User: The target is UPF0102 protein FMG_0533, from Bacillota.

Target sequence: MKMEKNRGKFAEDYACEYLTEKGYEIIDRNYSERIGELDIVCTYENFLVIVEVKARVDDKFGAPSDFVTSGKQDRIRKTTEIYIDKHDLYDYQPRFDVIEIYLDNFKLNHYIDAF

Starting nanobody: QVQLVETGGGLVQPGGSLRLSCTASGFTFSKFPMRWVRQAPGKGLEWLSGILFSSGSTTYADSVKGRFTISRDNAKNTLYLQMNSLQPDDTAVYFCAAGTLASGGNYSGGDPLEYWGQGTQVTVSS

Computed backbone of the complex, before any changes:
Amino acid sequence: MKMEKNRGKFAEDYACEYLTEKGYEIIDRNYSERIGELDIVCTYENFLVIVEVKARVDDKFGAPSDFVTSGKQDRIRKTTEIYIDKHDLYDYQPRFDVIEIYLDNFKLNHYIDAF
Amino acid sequence: QVQLVETGGGLVQPGGSLRLSCTASGFTFSKFPMRWVRQAPGKGLEWLSGILFSSGSTTYADSVKGRFTISRDNAKNTLYLQMNSLQPDDTAVYFCAAGTLASGGNYSGGDPLEYWGQGTQVTVSS
């Protein structure tokens, strides 16, 4: 792991506090199935929102943004289907967001409907 | 008017300890994530530690993990940094900072504000 495990947990906690401040309801975190993982599961209006969290130490080194690969996108979608089935959440519209967090200045970028 | 005022710096011998305080006013302290940053002579800014407002989760740079402890007292609007086992290369100006910076992506929400104190000098020398 290039980043300290504590930094990943910190970034997820920060994302949850941001989402709550913006009116989202967090309903699950770090949900795992054999085929994939969901970082944050929340609801907002008629959306079931799955949020992938990306933590950066800072943006001074020009590190390339790690995009969510098409393979990971597929795993997230499939895991979300399982989540919906298990929790009877068929009335929600699924939405897939990305939140990027820079730890050196606490900057947060929120990409709604990122994939 | 927002103010962050650091206190507790000074001269300390190697191996010694100091506790920094950062007293906040002009904003709702209990609703802001907080962090400590330092700047050594002739060096850039170095992030040290952060603490969240609701969960209380903390994180540390590897350079200070195990020696420094961040904490906050929301009733006193005060952030703390307990620094133990200080060494000469810990000599720096130490700053506290506050804020959520929701600034990018296709989200165009409110302007996160970044507030900084003026800093307090810590000098570790025999």
């Amino acid at each position: 792991m290039k980043m300290e495990k504590n930094r990943g947990k910190f970034a997820e906690d920060y994302a949850c506090e941001y989402l709550t401040e913006k009116g989202y309801e967090i309903i699950d975190r770090n949900y795992s199935e054999r085929i994939g993982e969901l970082d944050i599961v929340c609801t907002y209006e008629n959306f079931l929102v799955i949020v992938e969290v990306k933590a950066r130490v800072d943006d001074k080194f020009g590190a390339p943004s790690d995009f969510v690969t098409s393979g990971k996108q597929d795993r997230i979608r499939k895991t979300t289907e399982i989540y919906i089935d298990k929790h009877d959440l068929y009335d929600y519209q699924p939405r897939f967001d990305v939140i990027e967090i820079y730890l050196d200045n606490f900057k947060l970028n929120h990409y709604i409907d990122a994939f | 008017q927002v103010q962050l005022v650091e206190t507790g710096g000074g001269l300390v011998q190697p191996g010694g300890s100091l506790r920094l305080s950062c007293t906040a006013s002009g904003f709702t302290f209990s609703k802001f994530p907080m962090r400590w940053v330092r700047q050594a002579p002739g060096k850039g800014l170095e992030w040290l530690s952060g603490i969240l407002f609701s969960s209380g989760s903390t994180t540390y740079a590897d350079s200070v993990k195990g020696r420094f402890t961040i904490s906050r007292d929301n009733a006193k609007n005060t952030l703390y940094l307990q620094m133990n086992s200080l060494q000469p290369d810990d000599t720096a100006v130490y700053f506290c900072a506050a804020g959520t910076l929701a600034s990018g992506g296709n989200y165009s929400g409110g302007d996160p504000l970044e507030y900084w104190g003026q800093g307090t000098q810590v000098t570790v020398s025999s």

All structures and binding outcomes here are computed predictions, not measurements.

The first mutant is L52T/L101E, numbering sequentially along each chain. Binder Leu52 in CDR2 rests against target Phe10, Asp13, Tyr14 and Glu17, while Leu101 in CDR3 contacts target Lys107 and pairs backbones with Leu108. Do these swaps impair binding?

Expert: Yes, predicted binding is severely impaired, so the starting design remains the current lead. The mutant cannot be placed reliably on the target. Making both leucines polar probably costs hydrophobic contact, though their effects cannot be separated.

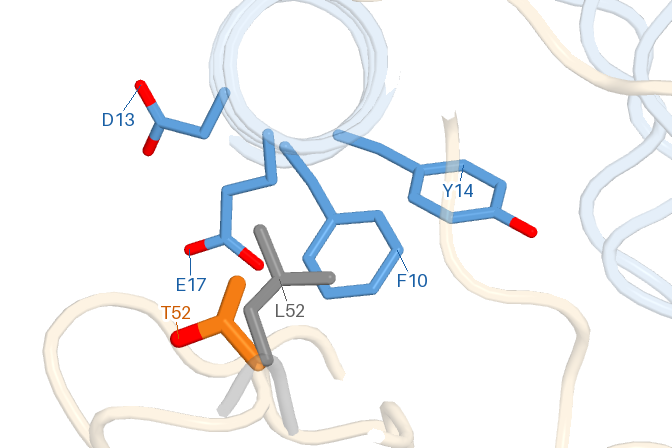
L52T is overlaid on the earlier pose, with the old side chain gray, the new one orange, and target Phe10, Asp13, Tyr14 and Glu17 blue. Each close-up shows one of several predicted models, with close polar atoms joined by dashes; the description keeps to bonds found in a majority of the models.

User: Binder Pro33 in CDR1 lies against target Tyr14 and Phe106, and Ser57 in CDR2 hydrogen-bonds to target Asp13. Report the expected outcome of P33L/S57L.

Expert: Binding is likely much weaker than the current lead's, and neither swap is kept. No dependable binding arrangement emerges. Leucine cannot replace serine's side-chain hydrogen bond, and removing proline may alter CDR1; either could contribute.

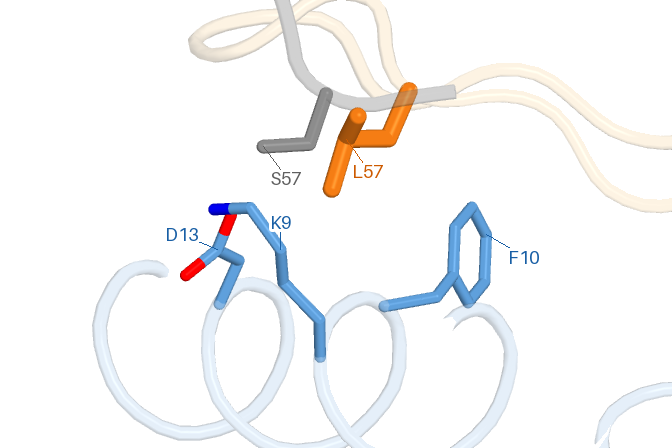
S57L is shown with target Lys9, Phe10 and Asp13.

User: Binder Thr58 in CDR2 only grazes target Asn6 and Phe10. Tell me whether T58R improves affinity.

Expert: No, predicted affinity is steady, so threonine stays. Arginine just brushes Phe10, while binder framework residue Trp47 gains contact with target Leu103. The long, charged side chain seems to find no useful partner.

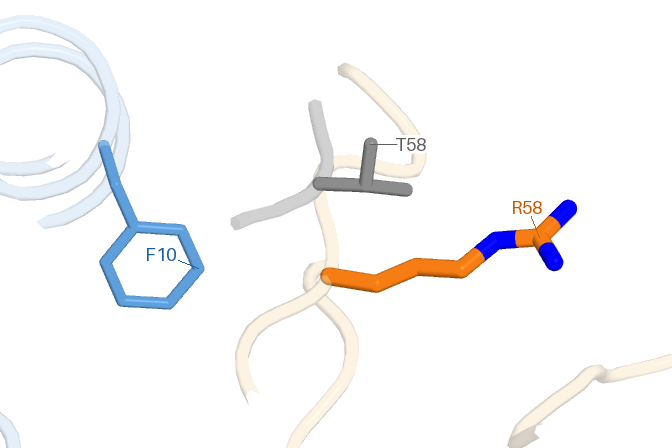
T58R is shown beside target Phe10.

User: Binder Thr100 in CDR3 sits against target Tyr14. Is T100I expected to enhance or reduce affinity?

Expert: It is expected to do neither, and the current lead stands. Isoleucine only skims target Tyr14 and Glu21, suggesting that little of its added hydrophobic surface is buried.

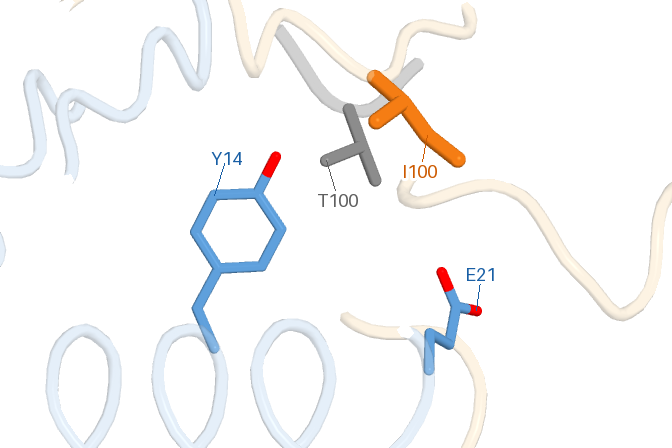
T100I is shown with target Tyr14 and Glu21.

User: Binder Leu52 contacts Phe10, Asp13, Tyr14 and Glu17 on the target's helix. Does L52I impair binding?

Expert: Yes, modelled binding is impaired, so leucine stays. The mutant's placement is too uncertain to assign contacts. Isoleucine is similarly hydrophobic but branches nearer the backbone, so shape probably matters here.

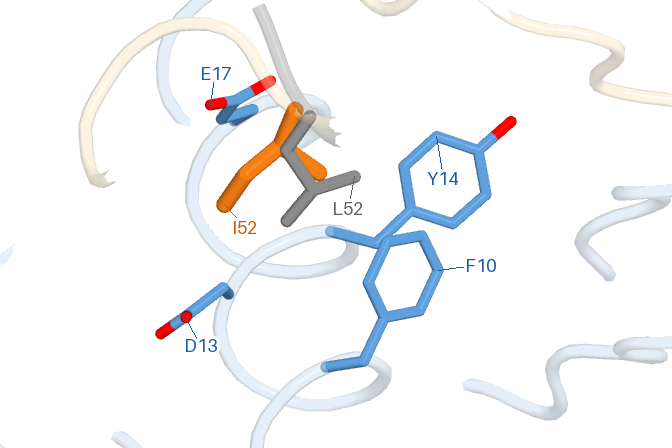
L52I is shown with target Phe10, Asp13, Tyr14 and Glu17.

User: Binder Thr58 lightly touches target Asn6 and Phe10, and Gly99 in CDR3 hardly reaches target Tyr14. How is T58I/G99V expected to compare with the current lead?

Expert: Binding is likely improved, and this mutant becomes the current lead. Ile58 remains peripheral, whereas Val99 settles against target Phe106. Target Glu21 also gains a salt bridge with binder Lys31 and contact with binder Leu101. Valine plausibly fills space beside the aromatic ring, although this pair does not isolate its effect.

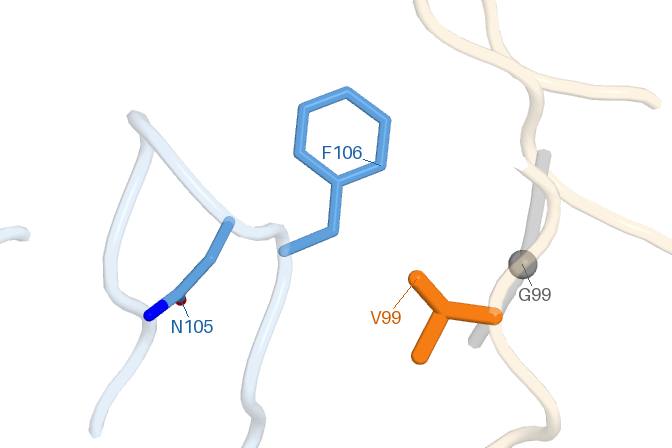
G99V is shown with target Asn105 and Phe106.

User: In this lead, binder Ser103 in CDR3 only brushes target Tyr18. Can you tell me whether S103R improves affinity?

Expert: Computed affinity holds steady, so the swap is not kept. Arginine finds no consistent target contact. Target Lys107 gains a salt bridge with binder Asp111 and contact with binder Pro112, but binder Lys31 loses its bridge to target Glu21. These changes may offset each other.

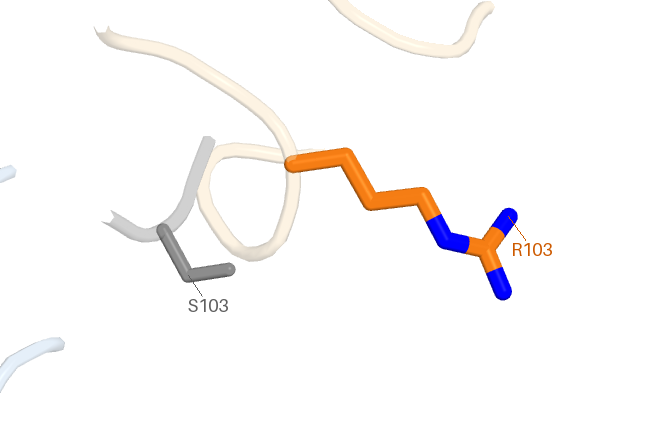
S103R is shown with the old binder overlaid on the new pose and no target residue close enough to draw.

User: Binder Arg35 in CDR1 hydrogen-bonds to the backbone of target Asp104 and contacts Asn105 and Phe106. Binder Val99 also meets Phe106. Should R35H/V99A enhance or reduce affinity?

Expert: It is expected to reduce affinity sharply, leaving the current lead in place. There is no trustworthy model of this complex. Histidine lacks arginine's reach and alanine offers less surface than valine, so either might loosen the hold around Phe106.

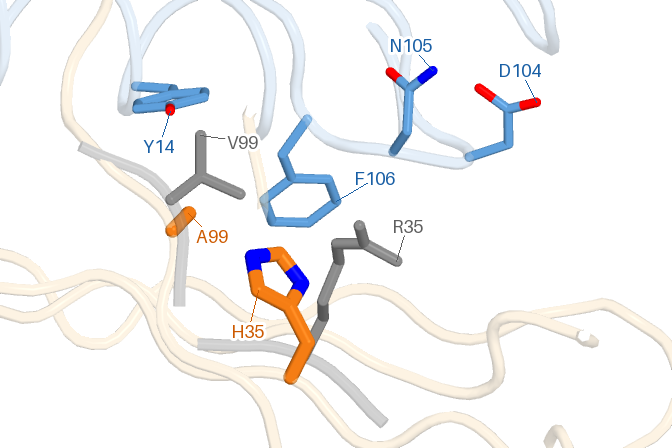
R35H/V99A is shown with target Tyr14, Asp104, Asn105 and Phe106.

User: Binder Pro33 contacts target Tyr14 and Phe106, while Gly104 in CDR3 grazes target His110. Does P33M/G104V impair binding?

Expert: No, it improves predicted binding, and both swaps join the current lead. Met33 keeps proline's aromatic partners, and Val104 rests against target Tyr18. Binder Leu101 gains contact with target Glu17, and the backbones of binder Gly105 and Gly109 hydrogen-bond to target Leu108 and Lys107, respectively.

Binder Lys31 loses its salt bridge, and binder Phe53 loses its hydrogen bond and close contact with Glu17. Added hydrophobic contact and a rearranged CDR3 may outweigh those losses, but neither swap can take sole credit.

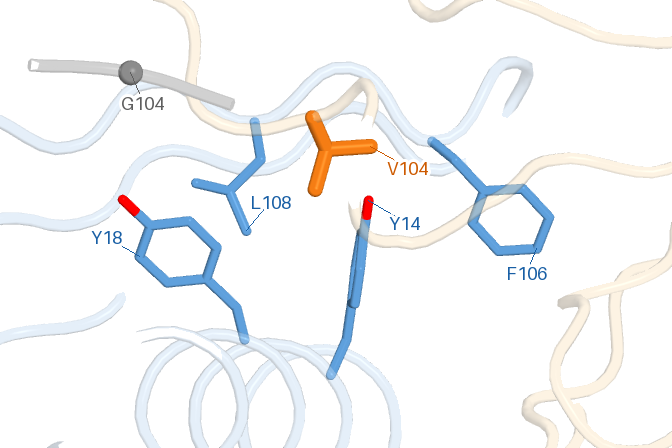
G104V is shown with target Tyr14, Tyr18, Phe106 and Leu108, with the old binder overlaid on the new pose.

User: Binder Ile58 makes only glancing contact with target Phe10. Report the expected outcome of I58T.

Expert: Binding is likely improved, making this the current lead. The backbone of Thr58 hydrogen-bonds to target Asn6, while binder Arg35 and Trp47 gain contacts with target Asp104 and Val57, respectively. Threonine may help indirectly, by letting the backbone sit differently. This also hints that Val99 drove the earlier T58I/G99V gain, though the surrounding sequence now differs.

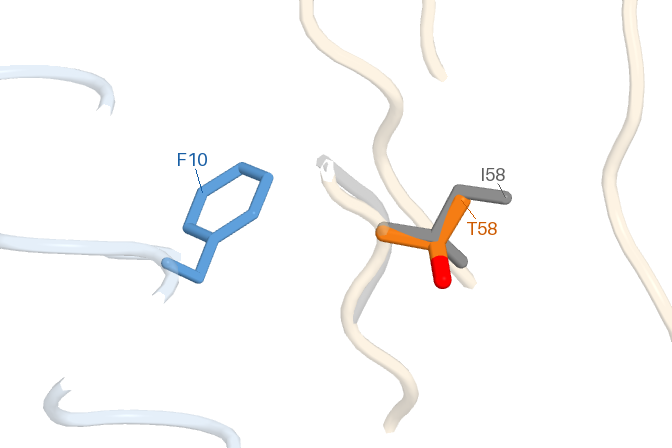
I58T is shown beside target Phe10.

User: Binder Gly50 in CDR2 scarcely touches target Phe10 and Phe106. Tell me whether G50V improves affinity.

Expert: No, predicted affinity drops steeply, so glycine stays. Valine does contact both rings, but binder Arg35 no longer lies against target Asp104 and Asn105, and binder Trp47 loses target Val57. The added bulk may wedge the neighbouring surfaces apart.

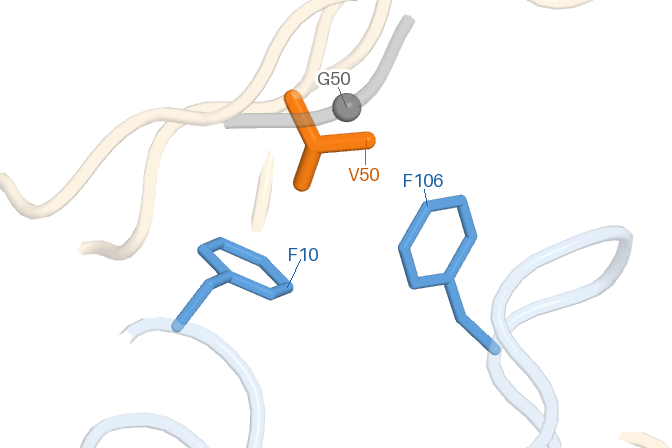
G50V is shown with target Phe10 and Phe106.

User: Binder Phe53 in CDR2 now just skims target Glu17, and Ala102 in CDR3 brushes target Lys22. Is F53P/A102S expected to enhance or reduce affinity?

Expert: Neither effect is expected, and the current lead is unchanged. Pro53 sits against Glu17, while Ser102 grazes target Glu21 and Lys22. Binder Arg35, Trp47 and Tyr107 lose packing against target Asp104, Val57 and His110, respectively. Some of these losses also accompany G50V, so contacts alone do not explain the different outcomes.

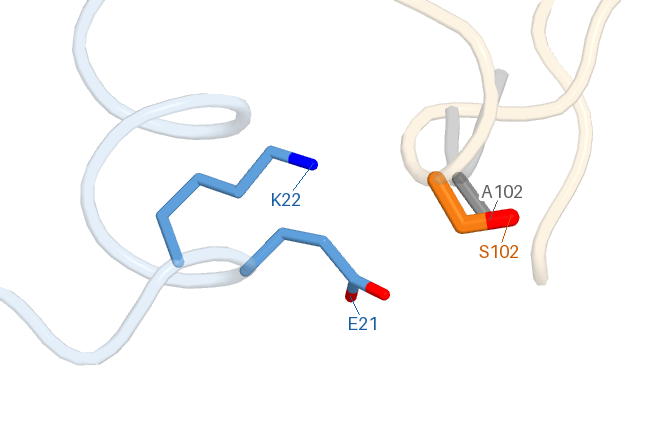
A102S is shown with target Glu21 and Lys22.

User: Binder Ile51 in CDR2 has only marginal contact with target Phe10 and Phe106. Does I51L impair binding?

Expert: Yes, computed binding is impaired, and isoleucine stays. Leucine touches the same rings just as lightly, while binder Tyr107 loses contact with target His110. The local contacts offer no explanation; isoleucine may support the nanobody's own structure.

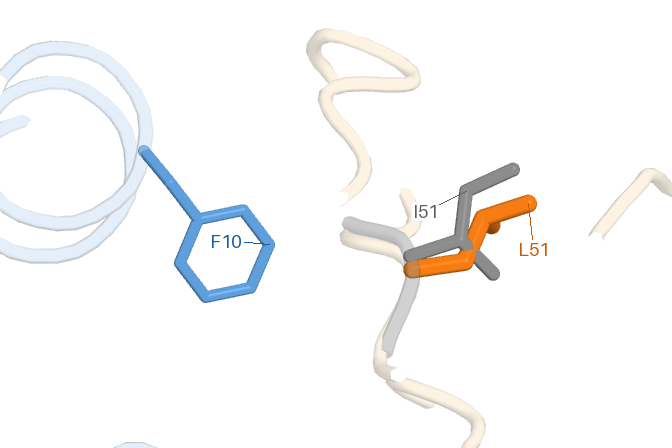
I51L is shown beside target Phe10.

User: Binder Leu52 lies against target Phe10, Asp13, Tyr14 and Glu17, and Tyr107 in CDR3 against target His110 and Ile112. What is the expected outcome of L52F/Y107D?

Expert: Binding is likely far weaker than the current lead's, so both swaps are dropped. Phe52 keeps leucine's partners, but Asp107 only brushes target Tyr18. Binder Ser54 loses its backbone hydrogen bond and packing with Glu17, and binder Ser55 loses contact with Asp13. Phenylalanine may displace these serines while aspartate gives up tyrosine's broad contact surface, but their shares are unknown.

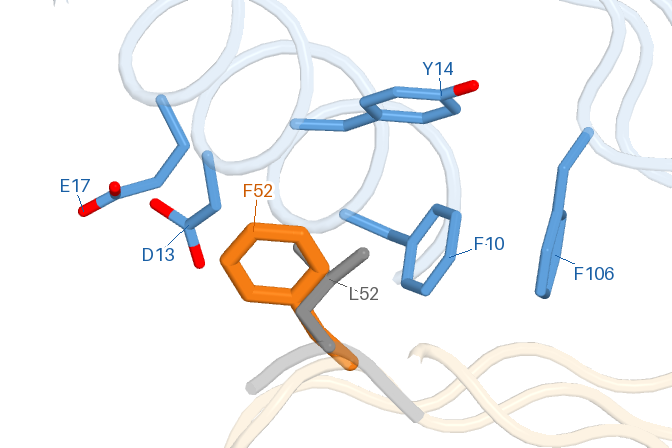
L52F is shown with target Phe10, Asp13, Tyr14, Glu17 and Phe106.

User: Binder Leu52 occupies that same helical patch, and binder Ala102 hardly touches target Lys22. Tell me whether L52W/A102E improves affinity.

Expert: No, predicted affinity falls sharply, and the current lead stands. The mutant has no reliable bound position. Tryptophan may be too large for leucine's site, although glutamate could also contribute, perhaps by repelling target Glu21.

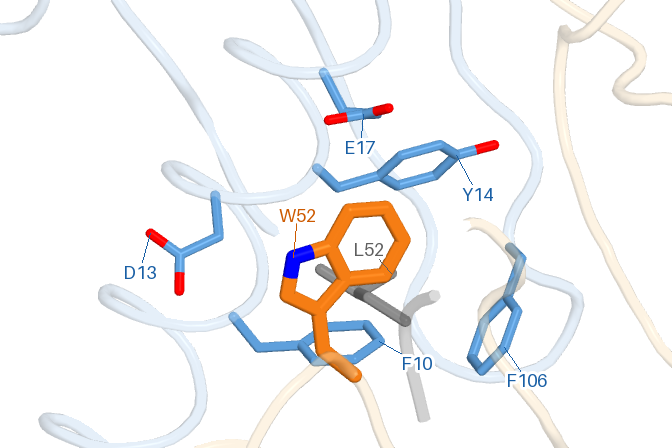
L52W is shown with target Phe10, Asp13, Tyr14, Glu17 and Phe106.

User: Which design ranks highest overall, and what does this target want from a binder?

Expert: The best carries P33M/G99V/G104V relative to the start. It is predicted to bind far better than the starting design, with moderate confidence in the modelled interface.

Its sequence: QVQLVETGGGLVQPGGSLRLSCTASGFTFSKFMMRWVRQAPGKGLEWLSGILFSSGSTTYADSVKGRFTISRDNAKNTLYLQMNSLQPDDTAVYFCAAVTLASVGNYSGGDPLEYWGQGTQVTVSS

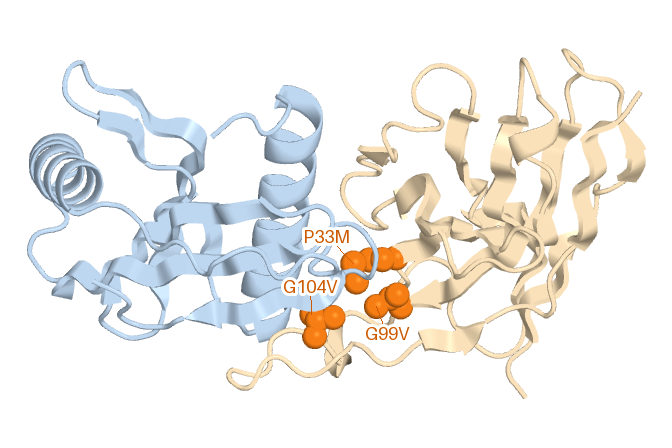
The whole complex shows the target in pale blue and the binder in pale orange, with the P33M/G99V/G104V side chains as orange spheres.

The predictions favor closely fitted hydrophobic side chains over the target's aromatic residues. Binder Leu52 covers target Phe10 and Tyr14, binder Met33 and Val99 meet target Phe106, and binder Leu101 and Val104 meet target Tyr18. The aromatic Trp47 and Tyr107 of the binder extend this surface to target Leu103 and His110, respectively.

They also favor keeping the surrounding polar contacts. The binder's small Ser54, Ser55 and Ser57 supply hydrogen bonds to target Glu17 or Asp13, and its long Arg35 reaches the backbone of target Asp104. Threonine is preferred to isoleucine at binder position 58 in the later lead.

The predictions argue against adding bulk at binder Gly50, changing the branching of Ile51, or replacing Leu52. Every mutant at position 52 fares worse, though only L52I tests it alone. Mutants that shorten binder Arg35 or make Leu101 or Tyr107 acidic also fare poorly, each alongside another swap, and arginine at the peripheral positions 58 and 103 brings no predicted gain.